Q: What surface of the target does the binder cover?

A: The target is a putative thioesterase from Lipacirellulaceae. The binder, a nanobody, lies across a helix near its N-terminus, the end of a later helix, and the loop and strand that follow. All structures and effects here are computed rather than measured, and rest on a model's assessment of the interface.

Q: The target's sequence is: MPETTTQTARAALLTDLERLIRAEIPVTEHMDVRVQRRDATGLWVAMPLAPNRNPHATAFAGSLNTLCTVAGWGMTYLLMQEYGLAGTIVIRRSSIKYHEPIETTTVAARCRVVAEVDRSHFVEMLTEKGQAKLDHFVEITGQSEDRPAVLFAGSYVVTAASQG

The starting nanobody is: EVQLVESGGGVVQPGGSLRLSCAASGFTSSINVMYWYRQAAGIERELIARIALQAPPEYVDSVKGRFTISRDNSENTMYLQMNSLRAEDTGLYYCAAQGVNFFTSRVYLYWGQGTLVTVSS

Here is the predicted structure of the unmutated complex.
Amino acid sequence: MPETTTQTARAALLTDLERLIRAEIPVTEHMDVRVQRRDATGLWVAMPLAPNRNPHATAFAGSLNTLCTVAGWGMTYLLMQEYGLAGTIVIRRSSIKYHEPIETTTVAARCRVVAEVDRSHFVEMLTEKGQAKLDHFVEITGQSEDRPAVLFAGSYVVTAASQG
Amino acid sequence: EVQLVESGGGVVQPGGSLRLSCAASGFTSSINVMYWYRQAAGIERELIARIALQAPPEYVDSVKGRFTISRDNSENTMYLQMNSLRAEDTGLYYCAAQGVNFFTSRVYLYWGQGTLVTVSS
Repeated sequence: MPETTTQTARAALLTDLERLIRAEIPVTEHMDVRVQRRDATGLWVAMPLAPNRNPHATAFAGSLNTLCTVAGWGMTYLLMQEYGLAGTIVIRRSSIKYHEPIETTTVAARCRVVAEVDRSHFVEMLTEKGQAKLDHFVEITGQSEDRPAVLFAGSYVVTAASQG
Repeated sequence: EVQLVESGGGVVQPGGSLRLSCAASGFTSSINVMYWYRQAAGIERELIARIALQAPPEYVDSVKGRFTISRDNSENTMYLQMNSLRAEDTGLYYCAAQGVNFFTSRVYLYWGQGTLVTVSS
């Protein structure tokens, strides 16, 4: 299978994801959240600093949390679409650490790739039991790409759609 | 607006081959799963092959090893290569595409009108 054909299909999924997020989670439209790309390191989502600033002209912690939450939701959505699965995705719990302020004009979050064993287990549990959990880890890069300014861990639960 | 159009059906002798095509148009979002179904006279429509973007294709046992489903995602076109055809493969072949409405959590199938495959000597 040509690599460009697979990349085109994955790019269309990203366009669909961005549209879905902004339509269904109205605050993300006000934050101007965009789906940037999916590459070997993960799923990249971003927002501009300006509408997401705190009084000190750095990124608002609530917007940072929302951006990370959406990144994990998006990675789950992409996995489901790629395996032809349908269901309701809900975050069950999360933790977030803010290590340094973010002052860049664009704030980008990266949801790490999901290991093949975890993808396989998720698909198996969703298909066989109708419900499955998937953990996601999201980083926001600070002034240096060598250290993250924000570290996020989220546990997402999917309940399968009951028809088909 | 949404349209699935099958082609490639016809009359073929046992042991012969056919290649079916399904062209999809009018979708406003990505199609994540496509299917081939068939319906013989007097029998319920049967799922025979399924293809998603990443998962290996799946087949019903009666066609494994003889049929190959493939997909050209850049053109939203799906194919079914049918080899070693048998009389019992005779029927109307339908392509279908899955749409998911994440607002209502509903799964929809869009259907083509079918293409006839007749296997007879």

With each chain numbered sequentially, not by an antibody scheme, what touches what?

A: In the binder's CDR1, S30 hydrogen-bonds to target D16, and N32 to target Q81. CDR2 rests against target E82 and Y83, while CDR3 reaches target E24, Y77, Q81, A86 and T88.

Q: Call the best design so far the incumbent. Is the binder mutant with Q98→R, F102→Y and S105→G worse at binding than the start?

A: No, it's predicted to be better, and becomes the incumbent. F102 touches target Y77 and Q81; Y102 also reaches W73, M80, A86 and I89, hydrogen-bonds to Q81 and the L85 backbone, and pairs backbones with I89. Binder positions 98 and 105 still bond to target G84 and T88, respectively. The tyrosine plausibly contributes most, though no change is isolated.

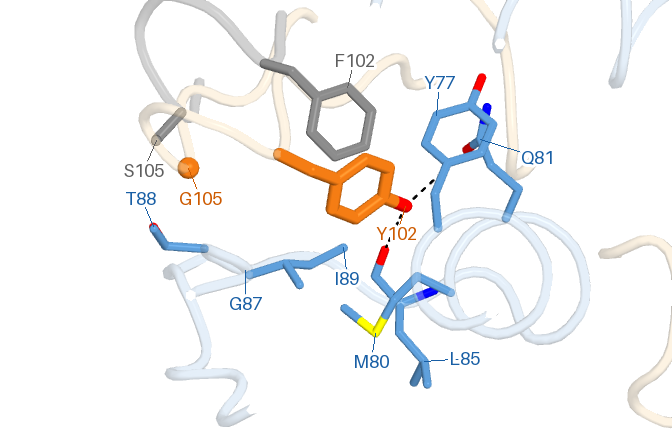
F102→Y and S105→G near target Y77, Q81, L85 and T88, with old side chains gray, new ones orange and target residues blue. Throughout, dashed lines are the polar contacts of just the one model drawn; the discussion ignores those that don't recur across predictions.

Q: Say whether T28→S with L53→D raises binding.

A: It doesn't; predicted binding drops sharply, with no reliable placement for the mutant. Binder T28 has no stable contact, but L53 lies against target L13 and E82. Aspartate there probably sacrifices hydrophobic contact and repels the glutamate.

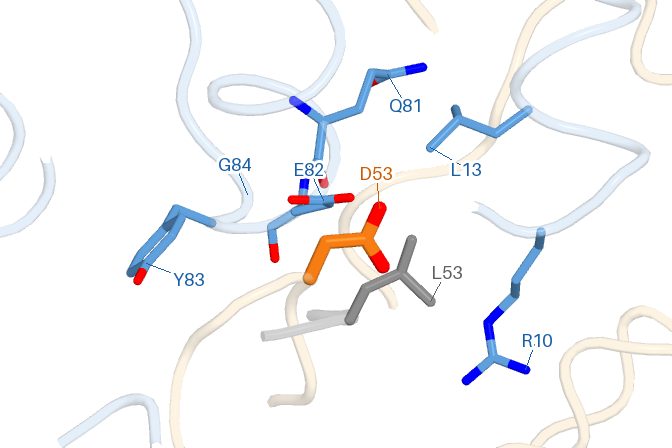
L53→D superimposed on the incumbent's pose, near target R10, L13 and E82.

Q: How would N32→Y, P56→M and F103→Y change engagement with the target?

A: They weaken modelled engagement, and the binder docks differently. Its residue 32 leaves target Q81, G84 and L85 for D146, R147 and P148. Its residue 103 leaves target L20, E24, I25 and W73 for F137 and A153, while 56 has no lasting contact either way. The tyrosines may fit the original site poorly.

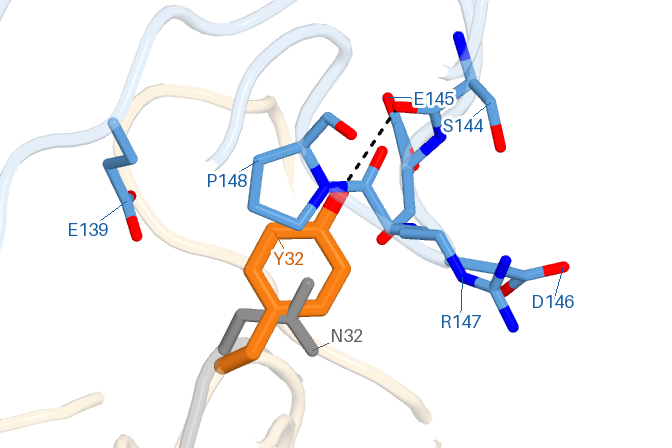
N32→Y near target D146, R147 and P148, with the incumbent superimposed on the mutant's pose.

Q: Is the mutant with L53→K, P56→F and Y102→I worse at binding than the incumbent?

A: Yes, far worse in prediction, and no trustworthy pose emerges. Two binder anchors change together: L53, against target L13 and E82, and Y102, whose ring and hydroxyl isoleucine cannot supply. Either could be responsible, and an effect of P56→F isn't excluded.

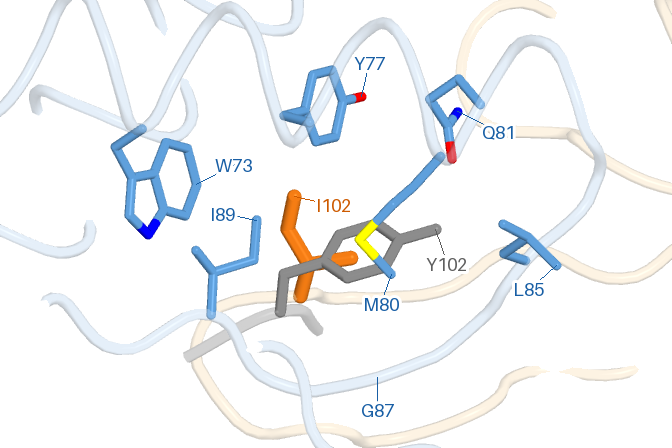
Y102→I among target W73, Y77, M80 and I89.

Q: Say whether Q54→L with E58→K raises binding.

A: It does, by a large predicted margin, making this the incumbent. Like the glutamine, binder L54 touches target E82 and Y83 and pairs backbones with E82. Binder position 58 has no stable contact before or after, while framework N73 gains target T5. Leucine may suit the aromatic neighbour, and lysine may improve the charge balance, but the contacts hardly explain so large a gain.

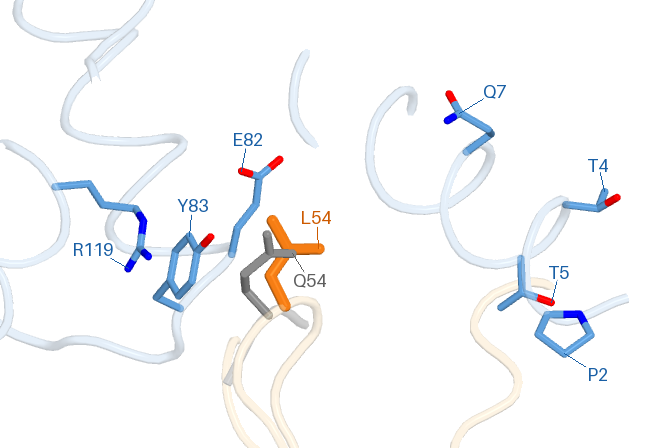
Q54→L near target T5, E82 and Y83.

Q: How would A52→Y with L53→Y change engagement?

A: The pair weakens predicted engagement. Binder Y52 meets target G84, which alanine only grazes, and Y53 trades target T6, A9 and E82 for L13 and a hydrogen bond to D16. Binder L54 loses its backbone bond to target E82, and both it and binder A55 lose target Y83. Two large rings seem to pry CDR2 from its seat.

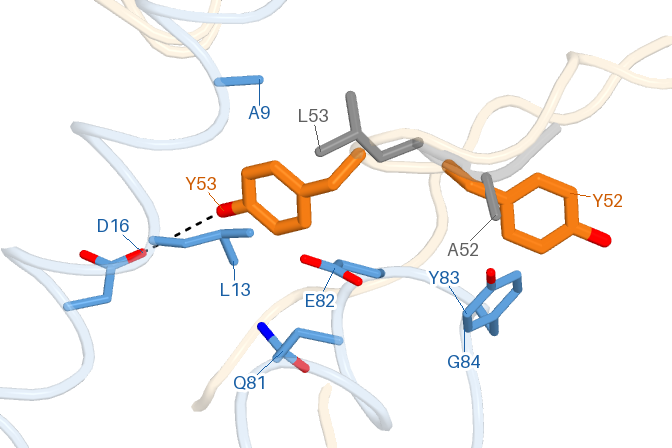
A52→Y and L53→Y near target L13, D16, E82 and G84.

Q: Is the mutant with V100→F, T104→I and G105→R worse at binding?

A: Yes, it's predicted to be much worse, and its placement is uncertain. In the incumbent, V100 touches target A86, and the backbones of T104 and G105 bond to target T88. Bulkier side chains may obstruct that close approach.

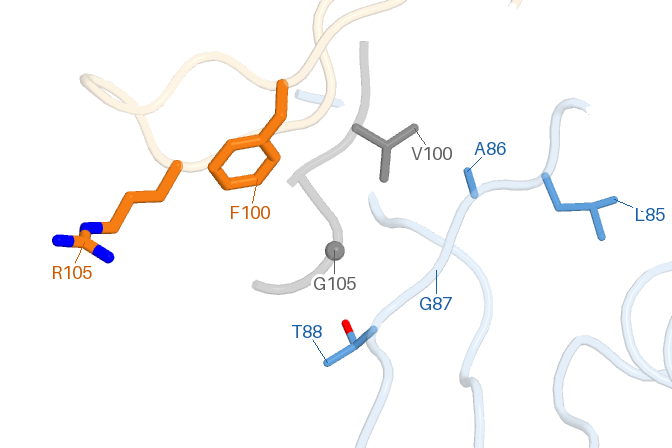
V100→F and G105→R superimposed on the incumbent's pose, near target A86, G87 and T88.

Q: Say whether R98→Q with G99→I raises binding.

A: It does in the prediction, and both changes join the incumbent. Binder R98 bonds to the backbone of target G84, whereas the restored glutamine only brushes G84 and A86. Neither residue at binder position 99 makes a stable contact. The contacts don't explain the gain; perhaps replacing glycine stiffens CDR3.

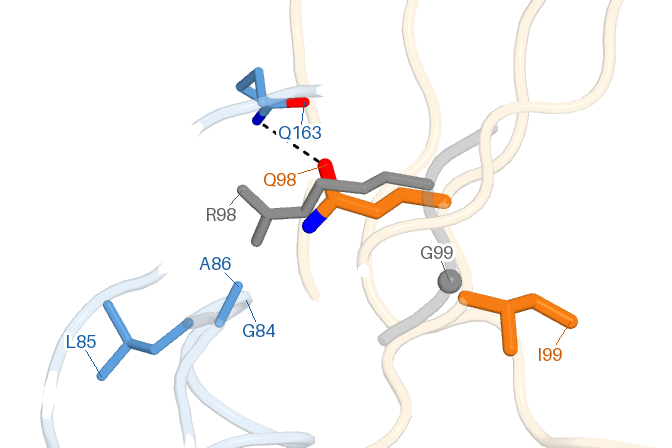
R98→Q and G99→I near target G84, L85 and A86.

Q: How would R50→F with Y102→H change engagement?

A: They weaken it in the model. Binder R50 bonds to the backbone of target G84, and phenylalanine offers no replacement contact. Binder H102 keeps much of the tyrosine's packing, but bonds to target Q81 and G87 instead of L85. CDR2 also loses contacts with target T6 and Y83. Either change could loosen the hold on the target's loop.

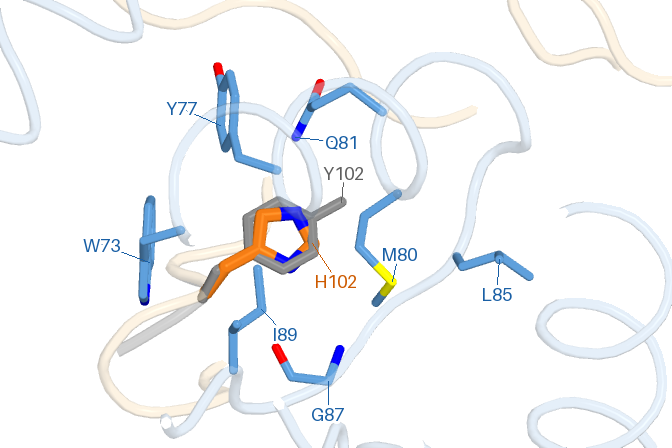
Y102→H among target W73, Y77, Q81 and G87.

Q: Is the mutant with S30→Y and A52→M worse at binding?

A: No, they're predicted to be comparable, and the incumbent stays. Binder position 30 exchanges hydrogen bonds to target D16 for packing against A9, L13 and Q81. Binder M52 settles on target Y83, which alanine only skims, and binder N32 and Y102 gain bonds to target Q81. Gains and losses apparently cancel.

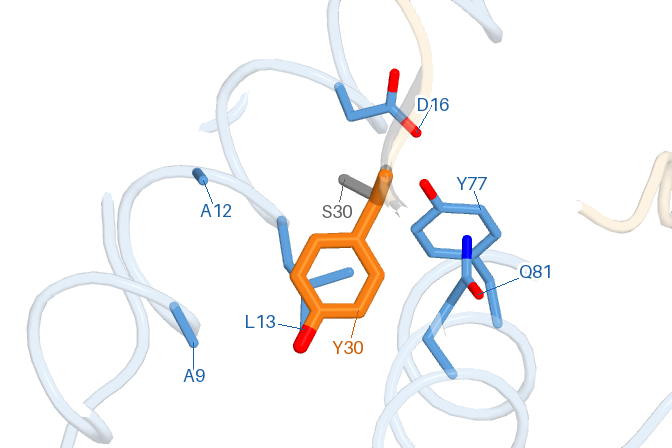
S30→Y near target A9, L13, D16 and Q81.

Q: Say whether S30→K, Y35→D and L54→T raise binding.

A: They don't; they lower predicted binding greatly. Binder K30 touches target L13 and D16 but lacks serine's hydrogen bonds, despite its complementary charge. Binder T54 bonds to target E82 but loses Y83, and a backbone pairing with E82 shifts from binder L53 to A55. Binder position 35 makes no regular contact either way, so any effect there is probably indirect.

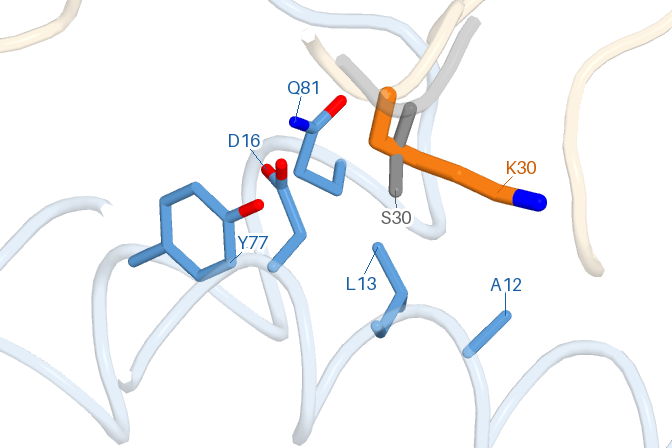
S30→K near target A12, L13 and D16.

Q: How would N32→D with V100→I change engagement?

A: They weaken computed engagement severely. Binder I100 touches target A86 as valine does. Binder D32 bonds to target Q81 but loses asparagine's packing and its bond to the target's L85 backbone, while CDR2 slides toward target R10 and L13. Aspartate lacks the amide's hydrogen-bond donor, which may explain the damage.

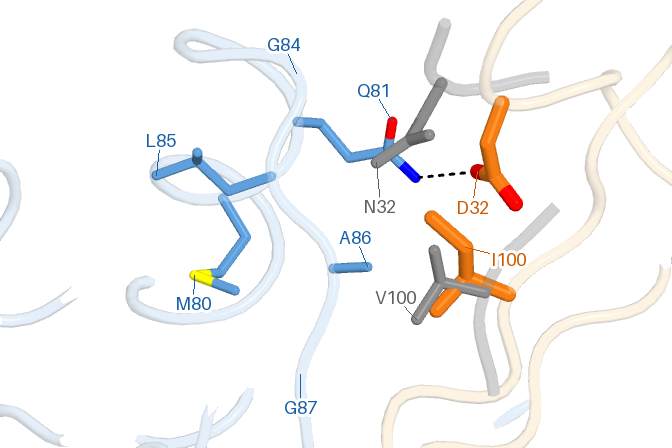
N32→D and V100→I near target Q81, G84, L85 and A86.

Q: Is the mutant with Y102→F, V107→Y and L109→D worse at binding?

A: Yes, it's predicted to be worse. Binder F102 keeps most ring contacts but has no hydroxyl for target L85. Binder Y107 lies along the target's tail, which valine merely grazes, pairing backbones with target S162 and G164, and binder D109 newly brushes target Q163. These additions may not repay the lost bond, or may carry costs themselves.

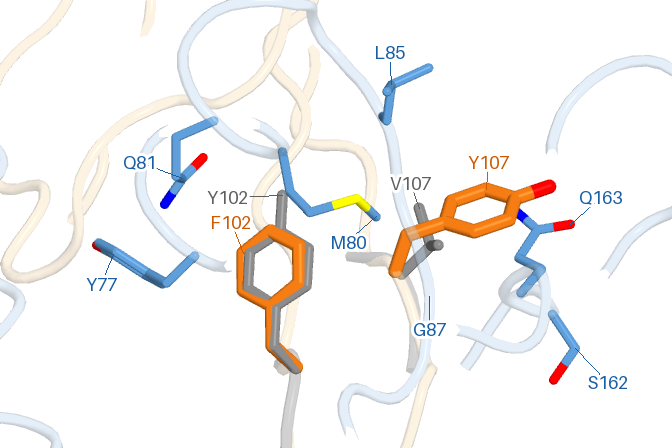
Y102→F and V107→Y near target Y77, L85, S162 and Q163.

Q: Say whether T28→E, Y102→F and F103→G raise binding.

A: They don't; expected binding falls steeply. Glycine removes binder F103's packing against target L20, E24, I25 and W73, and CDR3 loses its bonds to target L85, T88 and I89. Binder position 28 goes from a glancing contact to a backbone bond with target R19. Since F102 keeps its bond to target I89 in the previous mutant, losing the neighbouring ring plausibly unseats the loop.

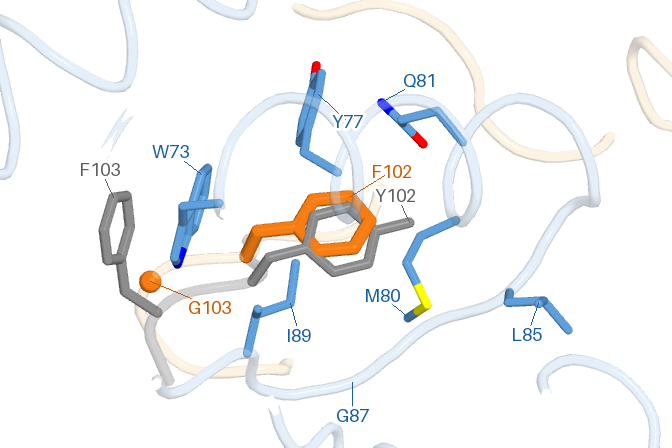
Y102→F and F103→G near target W73, Y77, M80 and I89.

Q: How would S30→Y, N32→L and Y102→F change engagement?

A: They greatly weaken predicted engagement, leaving no dependable pose. The changes replace the binder groups that bond to target D16 and L85. S30→Y is tolerated alongside A52→M, so removing both partners of target L85 is the likelier cause.

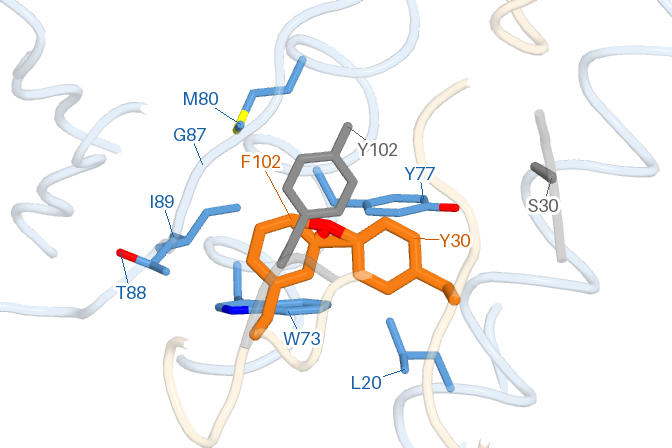
Y102→F and S30→Y with target L20, W73, Y77 and I89.

Q: Which design is best overall?

A: The incumbent, which differs from the start by Q54→L, E58→K, G99→I, F102→Y and S105→G. It is predicted to bind far better than the start, with a confidently modelled interface.

Its sequence is: EVQLVESGGGVVQPGGSLRLSCAASGFTSSINVMYWYRQAAGIERELIARIALLAPPKYVDSVKGRFTISRDNSENTMYLQMNSLRAEDTGLYYCAAQIVNYFTGRVYLYWGQGTLVTVSS

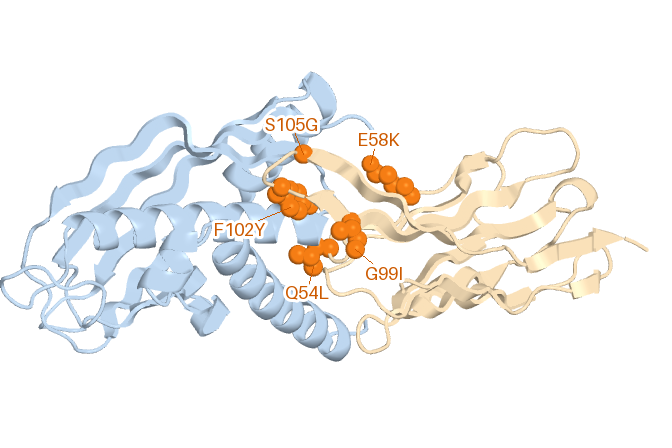
The whole final complex, with the target pale blue, the binder pale orange and side chains that differ from the start as orange spheres.

Q: What does this target want from a binder?

A: The predictions favor hydrogen bonds to the target's backbone from E82 to I89, flanked by hydrophobic packing. Because the changes come in groups, individual preferences remain inferences.

In the binder's CDR3, they favor tyrosine at 102, with its ring against target W73, Y77 and M80 and its hydroxyl on L85. Phenylalanine at 103 covers target L20 and I25, and threonine and glycine at 104 and 105 bring their backbones to target T88. In CDR2, they favor leucines at 53 and 54 around target E82 and Y83, and arginine at 50 for target G84. In CDR1, asparagine at 32 suits target L85, and serine at 30 suits target D16, though that position looks more forgiving.

They disfavor charge at binder position 53, paired aromatic rings at 52 and 53, and added bulk across 100, 104 and 105. They also argue against giving up the amide at 32, the hydroxyl at 102 or the ring at 103, even when new contacts appear elsewhere.